Client: An arginine stands out among the leucines on a helical face of my target, a response regulator receiver protein from Pseudarthrobacter.

The target sequence is: MAARAPLNYETAEITRHIQDLVLNSADLSGFLENLSVFCADELAWFSGDVSCGITVLRPSGAPVMGGSDERSRSLEDEQIRDREGPEVIASLEVGIVSVTDLRSEERWPSFVEAARREKVLSLLALRLHLEGQASAGMIFYSSRPHGFGRDAMAAAHALAAEASKGLRLVLRIVSLQETEENLRAAMASRTPTDLALGVTIGQERCSYAPCSS

My starting minibinder is: MSVDEDAIEELQEILEELKELMSEYGEESGHILDFLAQILERLISSAEEISGEEFERLIKFLEKIVDELEELLES

Backbone model:
Amino acid sequence: MAARAPLNYETAEITRHIQDLVLNSADLSGFLENLSVFCADELAWFSGDVSCGITVLRPSGAPVMGGSDERSRSLEDEQIRDREGPEVIASLEVGIVSVTDLRSEERWPSFVEAARREKVLSLLALRLHLEGQASAGMIFYSSRPHGFGRDAMAAAHALAAEASKGLRLVLRIVSLQETEENLRAAMASRTPTDLALGVTIGQERCSYAPCSS
Amino acid sequence: MSVDEDAIEELQEILEELKELMSEYGEESGHILDFLAQILERLISSAEEISGEEFERLIKFLEKIVDELEELLES
């Protein structure tokens, strides 16, 4: 327990910095971008020049992503667009995906092609643990094969744990904002327009669906 | 008092807690507390027209957020 003084110091600084990002970010997209930059910088100490991307999937809206640079944003877009890739699998299924050499990776052919164009040769994707129906992943990209050794892996897990804490709070606030906006929209629509929409919602058109097989 | 007056009073209490945090921590509180205060003010101004179980869940949600922010600021 006492043998972790340097790691405890670094962990406390990680915690403090991510807390500052929570306090100072104006929206989810800005938070994810700033968090991606911070996480990439932290992991660069162990792995050299790396990129980081973070994507949040919620049932109530479009995916929201952030990236530390153009490479990471492009690869987040690719995975969102194709609905496949290492971050998607990590966030939804297995919790962690490590590809030590993309030249031999046979999963996700479209993503691997895009990543190779961006000169990525290894990656590490981790689930961020959220509440409710939201899912999120964090992925690191390196231009070197075997770019994420034991120390980088440990740092990535620590970053993912602290990022999860910050992201849960940010997402609660985003949900609050959406709830308030929905309540205001419902109040604005209680006029005669509400009555017309209510008739349309009656779904009498769906009642005749059997006739048009 | 109407059904919604207890909920409005609870929202106002949460807003007062938030303003105390903003006063205590000043600019250290960043954008998030001001953003929440703006949302709360809008909810309070509209609250008389919204009632029921959905509003009560909103209050519990707000209380949890403010508690987490207070804990974060104190750390």
């Amino acid at each position: 327990m006492a043998a972790r003084a340097p790691l405890n110091y670094e962990t406390a600084e990680i915690t403090r910095h991510i807390q500052d990002l929570v306090l100072n970010s104006a929206d989810l997209s800005g938070f994810l971008e700033n968090l991606s930059v911070f996480c990439a910088d932290e992991l660069a100490w162990f792995s050299g020049d790396v990129s980081c991307g973070i994507t949040v999937l919620r049932p109530s809206g479009a995916p929201v992503m952030g990236g530390s640079d153009e490479r990471s944003r492009s690869l987040e877009d690719e995975q969102i667009r194709d609905r496949e890739g290492p971050e998607v699998i990590a966030s939804l299924e297995v919790g962690i995906v490590s590809v030590t050499d993309l030249r031999s990776e046979e999963r996700w052919p479209s993503f691997v092609e895009a990543a190779r164009r961006e000169k990525v040769l290894s990656l590490l994707a981790l689930r961020l643990h959220l509440e409710g129906q939201a899912s999120a992943g964090m992925i690191f990209y390196s231009s070197r094969p075997h770019g994420f050794g034991r120390d980088a892996m440990a740092a990535a897990h620590a970053l993912a744990a602290e990022a999860s804490k910050g992201l849960r709070l940010v997402l609660r606030i985003v949900s609050l904002q959406e709830t308030e906006e929905n309540l205001r929209a419902a109040m604005a629509s209680r006029t005669p327009t509400d009555l017309a929409l209510g008739v349309t919602i009656g779904q009498e058109r769906c009642s005749y669906a059997p006739c048009s097989s | 008092m109407s059904v919604d007056e207890d909920a409005i009073e609870e929202l106002q209490e949460i807003l007062e807690e938030l303003k105390e945090l903003m006063s205590e921590y000043g600019e250290e509180s960043g954008h998030i507390l001001d953003f929440l205060a703006q949302i709360l003010e809008r909810l309070i101004s509209s609250a008389e027209e919204i009632s029921g179980e959905e509003f009560e869940r909103l209050i519990k949600f707000l209380e949890k957020i403010v508690d987490e922010l207070e804990e974060l600021l104190e750390s």

Consultant: The binder's second and third helices lie against that face, from the target's Gln19 and Leu23, past that arginine, Arg172, to Met187. All structures and binding outcomes here are computed, not measured.

Client: What comes of glutamine in place of the binder's Phe61, in helix 3?

Consultant: The modelled interface improves. Phenylalanine rests against the target's Arg172 and Leu176, whereas glutamine only grazes Ser175, Leu176 and Thr179. A polar side chain may suit those nearby hydroxyls better. This becomes the working design.

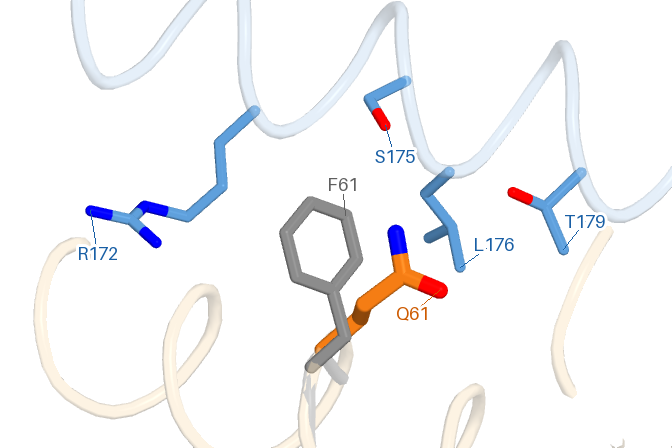
Glutamine in place of Phe61 near Arg172, Ser175, Leu176 and Thr179, with the old side chain gray, the new one orange and target residues blue. The close-ups each come from a single predicted structure, whose polar contacts are dashed; the text goes by what most predictions agree on, which may be fewer bonds.

Client: And serine in place of Ile50, in the loop after helix 2?

Consultant: Predicted binding is about the same. Serine gives up most of the contact with the target's Leu183, while the binder's Leu58 gains contact with the target's Leu176 and Glu180, perhaps compensating. Ile50 stays.

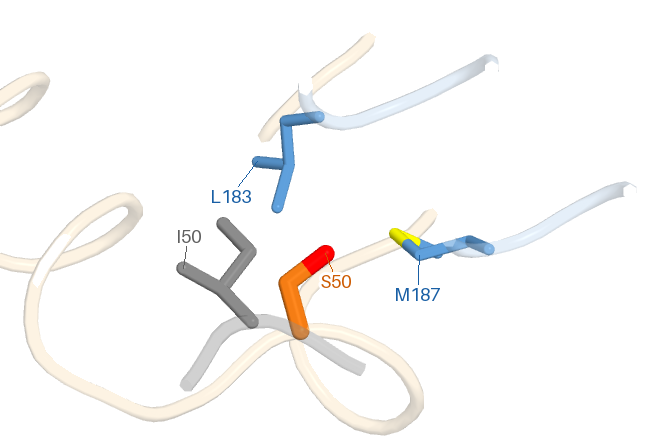
Serine in place of Ile50, beside the target's Leu183 and Met187.

Client: What about methionine in place of Glu28, leucine in place of Phe35, alanine in place of Ile39 and valine in place of Glu54?

Consultant: The modelled interface deteriorates sharply, leaving no reliable docking arrangement. Phe35 and Ile39 in helix 2 ordinarily cover the target's Ile173, Leu176, Gln177 and Glu180. Shrinking both could hollow out the interface, though the other replacements may contribute. None is kept.

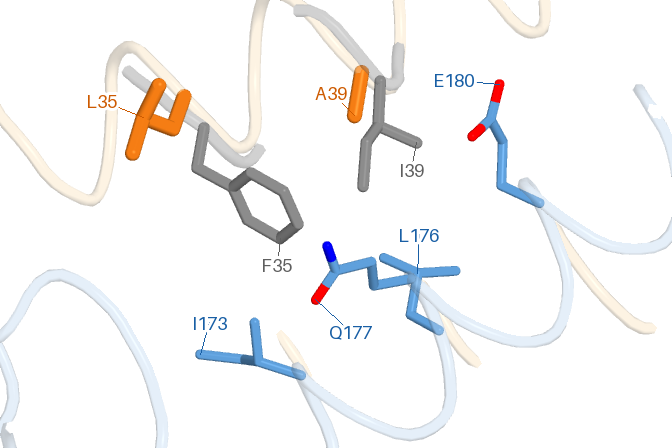
Leucine in place of Phe35 and alanine in place of Ile39, overlaid on the earlier pose by the target's Ile173, Leu176, Gln177 and Glu180.

Client: Arginine in place of Lys64, in helix 3?

Consultant: It leaves predicted binding essentially unchanged. Arginine adds a salt bridge to the target's Glu131 but, like lysine, puts positive charge beside the target's Arg172. The working design keeps lysine.

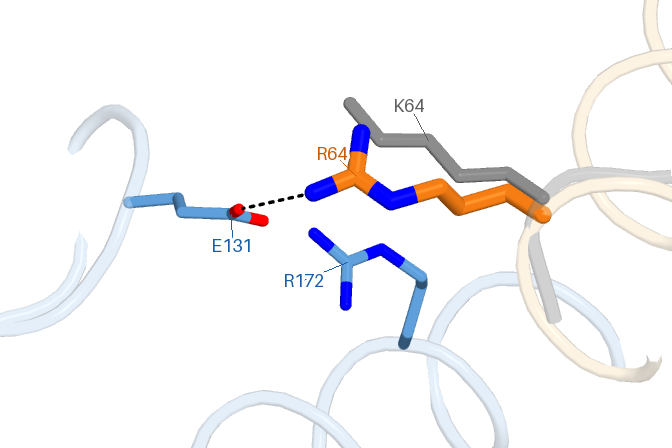
Arginine in place of Lys64, with the target's Glu131 and Arg172.

Client: How does serine fare in place of Gly30, just before helix 2?

Consultant: That design is predicted to bind more tightly and is carried forward. Both residues only brush the target's Leu23 and Asn24, so direct contact explains little. Serine may steady the loop, where the binder's Glu27 now reaches the target's Leu23.

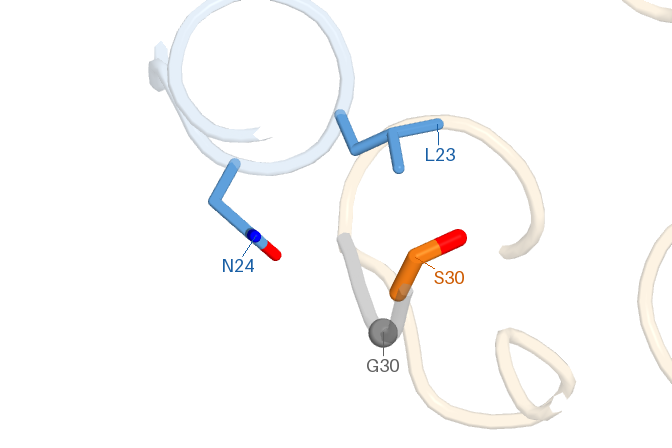
Serine in place of Gly30, near the target's Leu23 and Asn24.

Client: And glutamate in place of Ser30?

Consultant: It is predicted to diminish binding greatly. Glutamate finds no lasting partner, and the binder's neighboring His31 loses both its backbone hydrogen bond to the target's Leu23 and its contact with Asn24. A longer, charged side chain seems to unsettle this junction, so serine remains.

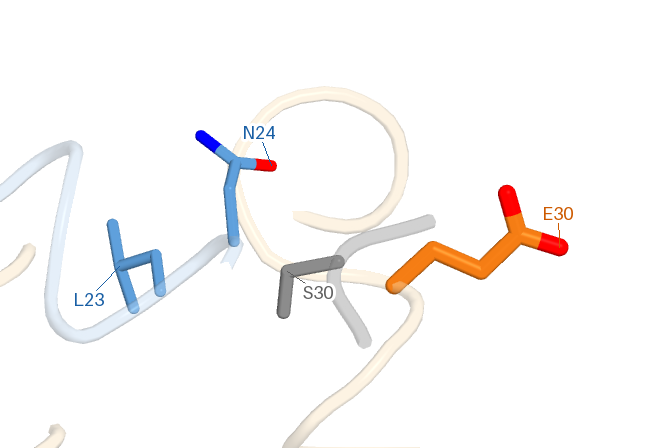
Glutamate in place of Ser30, with the target's Leu23 and Asn24.

Client: Suppose a round combines alanine in place of Ser30, asparagine in place of Arg42, alanine in place of Leu43 and glutamine in place of Leu62.

Consultant: That variant is predicted to bind far more weakly, with no trustworthy placement, and is dropped. In the working design, Arg42 and Leu43 meet the target's Glu180, and Leu62 meets its Leu176. Losing both leucines may weaken the binder's core as well as its interface, but no single cause is isolated.

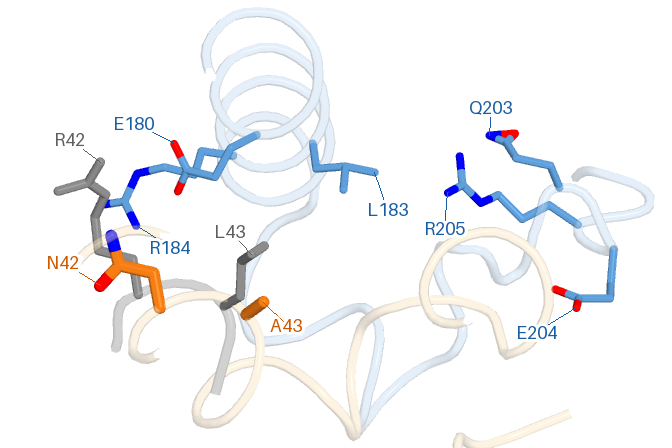
Asparagine in place of Arg42 and alanine in place of Leu43, shown with target residues including Glu180, Leu183 and Arg184.

Client: What about aspartate in place of Ser29, tyrosine in place of Phe35, leucine in place of Arg42 and leucine in place of Glu68?

Consultant: The modelled interface deteriorates, so the working design stands. Tyrosine donates a hydrogen bond to the target's Glu180, while aspartate hardly engages. The leucines remove salt bridges from binder position 42 to the target's Glu180 and from 68 to its Arg172. Those losses may together outweigh the gain.

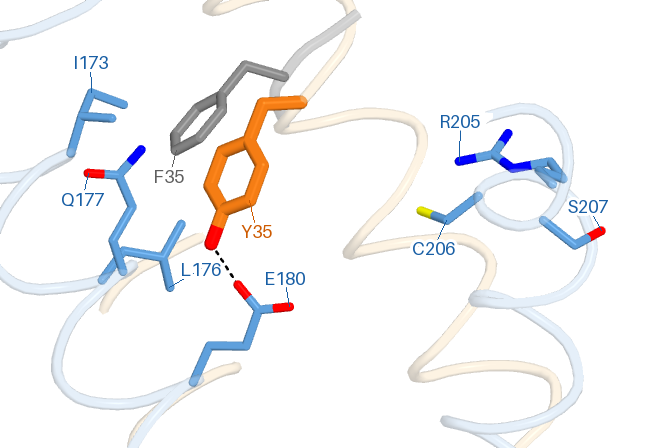
Tyrosine in place of Phe35, with target residues including Ile173, Leu176, Gln177 and Glu180.

Client: And tyrosine in place of Phe35, glutamine in place of Arg42, glutamate in place of Lys64 and tyrosine in place of Leu72?

Consultant: Together they are predicted to boost binding, and all enter the working design. Tyr35 again hydrogen-bonds to the target's Glu180, although Gln42 gives up the salt bridge there. Glu64 turns a like-charge encounter with the target's Arg172 into a salt bridge. Tyr72, late in helix 3, keeps leucine's contacts with the target's Gln19 and Val22 and extends over Lys165, Gly166 and Leu169. These gains are plausible contributors, but the credit cannot be divided.

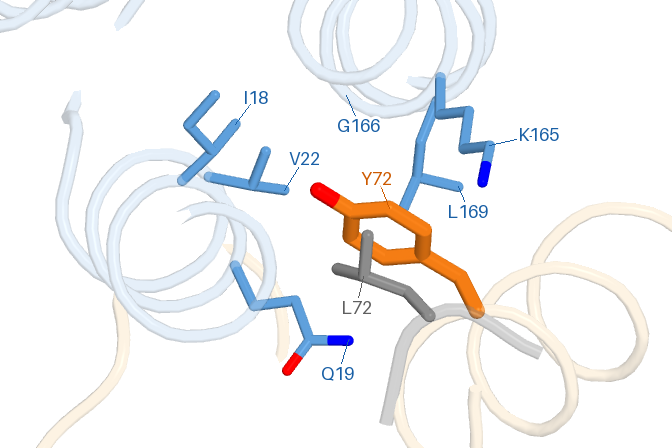
Tyrosine in place of Leu72, among the target's Ile18, Gln19, Val22, Lys165, Gly166 and Leu169.

Client: Lysine in place of Ser75, at the binder's C-terminus?

Consultant: The modelled interface holds level. Serine skims the target's Thr15 and Gln19, and lysine skims only Gln19, so this tip seems to contribute little. Serine is retained.

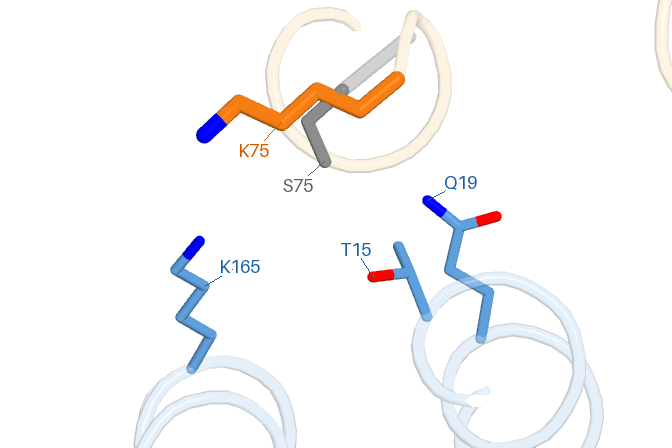
Lysine in place of Ser75, near the target's Thr15, Gln19 and Lys165.

Client: What does lysine do in place of Phe55, early in helix 3?

Consultant: It is predicted to diminish binding. The ring sits against the target's Leu183, whereas lysine makes no stable contact, and the binder's Glu54 and Leu58 also lose contacts. A charged chain is probably a poor substitute on this hydrophobic patch. Phe55 stays.

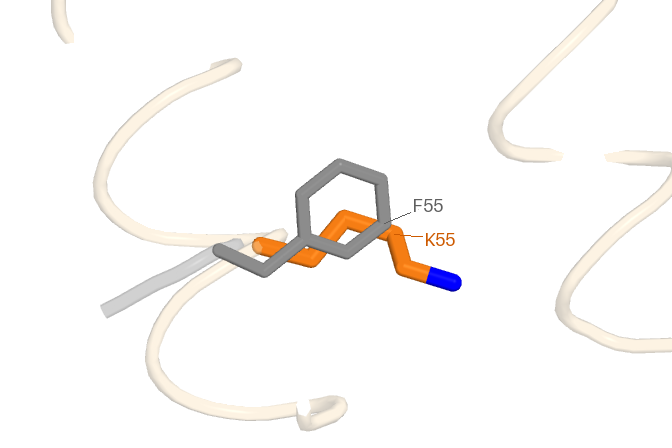
Lysine in place of Phe55, with the old binder overlaid on the new pose and no target residue near enough to draw.

Client: How about aspartate in place of His31, leucine in place of Tyr35, glycine in place of Glu54 and arginine in place of Tyr72?

Consultant: Much weaker binding is predicted, and the complex has no dependable geometry, so the set is discarded. It removes both tyrosine rings, Tyr35's hydrogen bond and the histidine lying along the target's Asn24 to Ala26. Glycine could also loosen helix 3. Which matters most is unresolved.

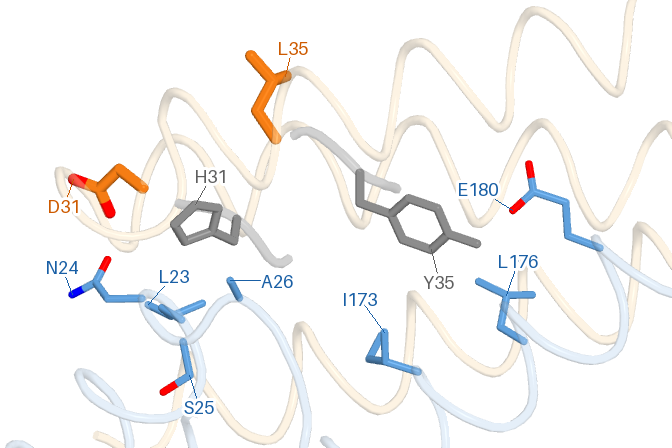
Leucine in place of Tyr35 and aspartate in place of His31, overlaid on the earlier pose by the target's Leu23 to Ala26, Ile173, Leu176 and Glu180.

Client: And tyrosine in place of His31, at the start of helix 2?

Consultant: Predicted binding hardly shifts. Tyrosine sheds contacts with the target's Asn24 and Ser25 but keeps Ala26 and the backbone hydrogen bond to Leu23. That bond may matter more than which ring is present. Histidine remains.

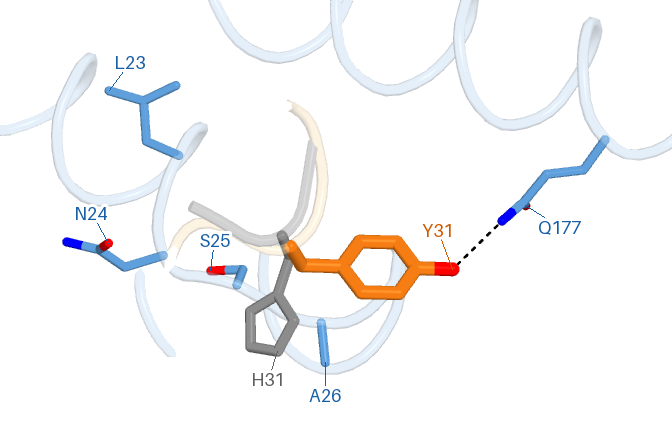
Tyrosine in place of His31, with the target's Leu23 to Ala26 and Gln177.

Client: What of phenylalanine in place of His31, isoleucine in place of Leu62, leucine in place of Glu68 and tryptophan in place of Tyr72?

Consultant: This variant is predicted to bind more weakly and is set aside. Phenylalanine preserves the backbone bond, isoleucine still meets the target's Leu176, and tryptophan trades the target's Lys165 for Ile18. The clearest loss is Glu68's salt bridge to the target's Arg172. Both rounds with leucine there fare worse, which is suggestive, though neither tests it alone.

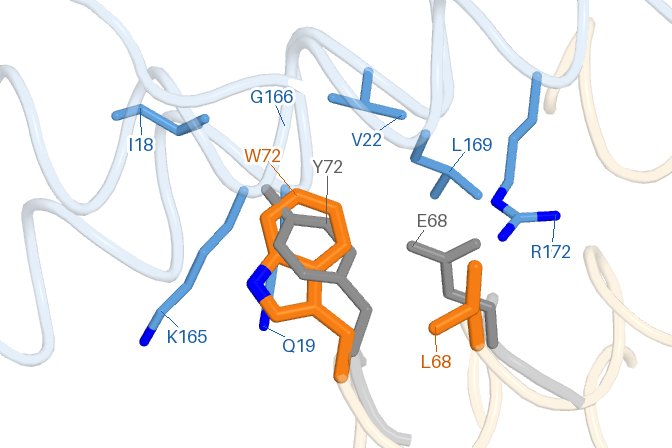
Tryptophan in place of Tyr72 and leucine in place of Glu68, with target residues including Ile18, Gln19, Val22, Leu169 and Arg172.

Client: And glutamine in place of Glu27, glutamate in place of Ile32, histidine in place of Gln61 and asparagine in place of Tyr72?

Consultant: The modelled interface deteriorates severely, with no credible bound arrangement, and none is adopted. Glutamate would put charge where Ile32 meets the target's hydrophobic Val22 and Ile173, and asparagine cannot cover what tyrosine does. Gln61, which by now hydrogen-bonds to the target's Ser175 and Thr179, is lost too. Any of these could contribute.

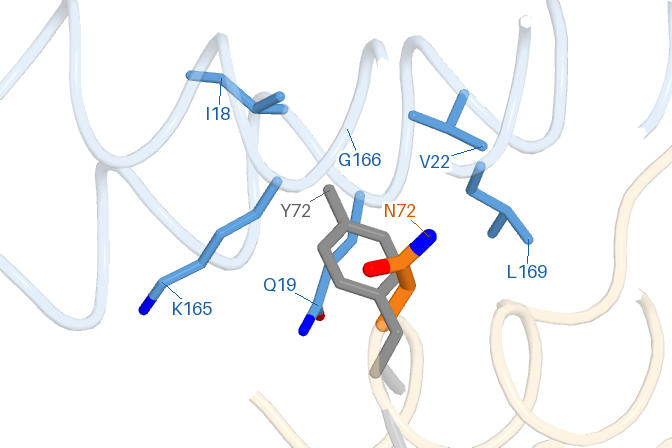
Asparagine in place of Tyr72, overlaid on the earlier pose among the target's Ile18, Gln19, Val22, Lys165, Gly166 and Leu169.

Client: Which design comes out best overall?

Consultant: The working design with Ser30, Tyr35, Gln42, Gln61, Glu64 and Tyr72. It is predicted to bind far more tightly than the start, with a confidently modelled interface.

Its sequence is: MSVDEDAIEELQEILEELKELMSEYGEESSHILDYLAQILEQLISSAEEISGEEFERLIKQLEEIVDELEEYLES

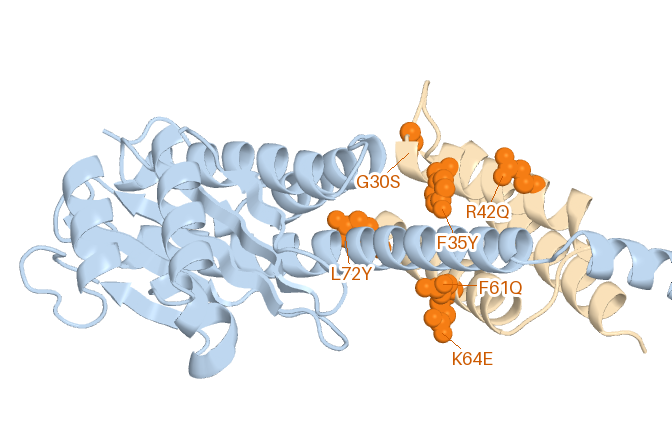
The whole final complex, with the target pale blue, the binder pale orange and side chains that differ from the start as orange spheres.

Client: So what does this target want from a binder?

Consultant: The predictions favor hydrophobic cover along the target's Leu169, Ile173, Leu176 and Leu183, supplied by the binder's Ile32, Leu36, Phe55, Leu58, Leu62, Ile65 and Leu69. They favor serine at binder position 30 and glutamine at 61, each supported by a single replacement, along with a backbone hydrogen bond from position 31 to the target's Leu23.

On evidence from combined replacements, they also favor Tyr35 reaching the target's Glu180, Tyr72 spanning its Val22 and Gly166, and glutamates at 64 and 68 facing its Arg172. They argue against glutamate at binder position 30, lysine at 55 and, less certainly, leucine at 68 or stripping several hydrophobic side chains from the binding face at once.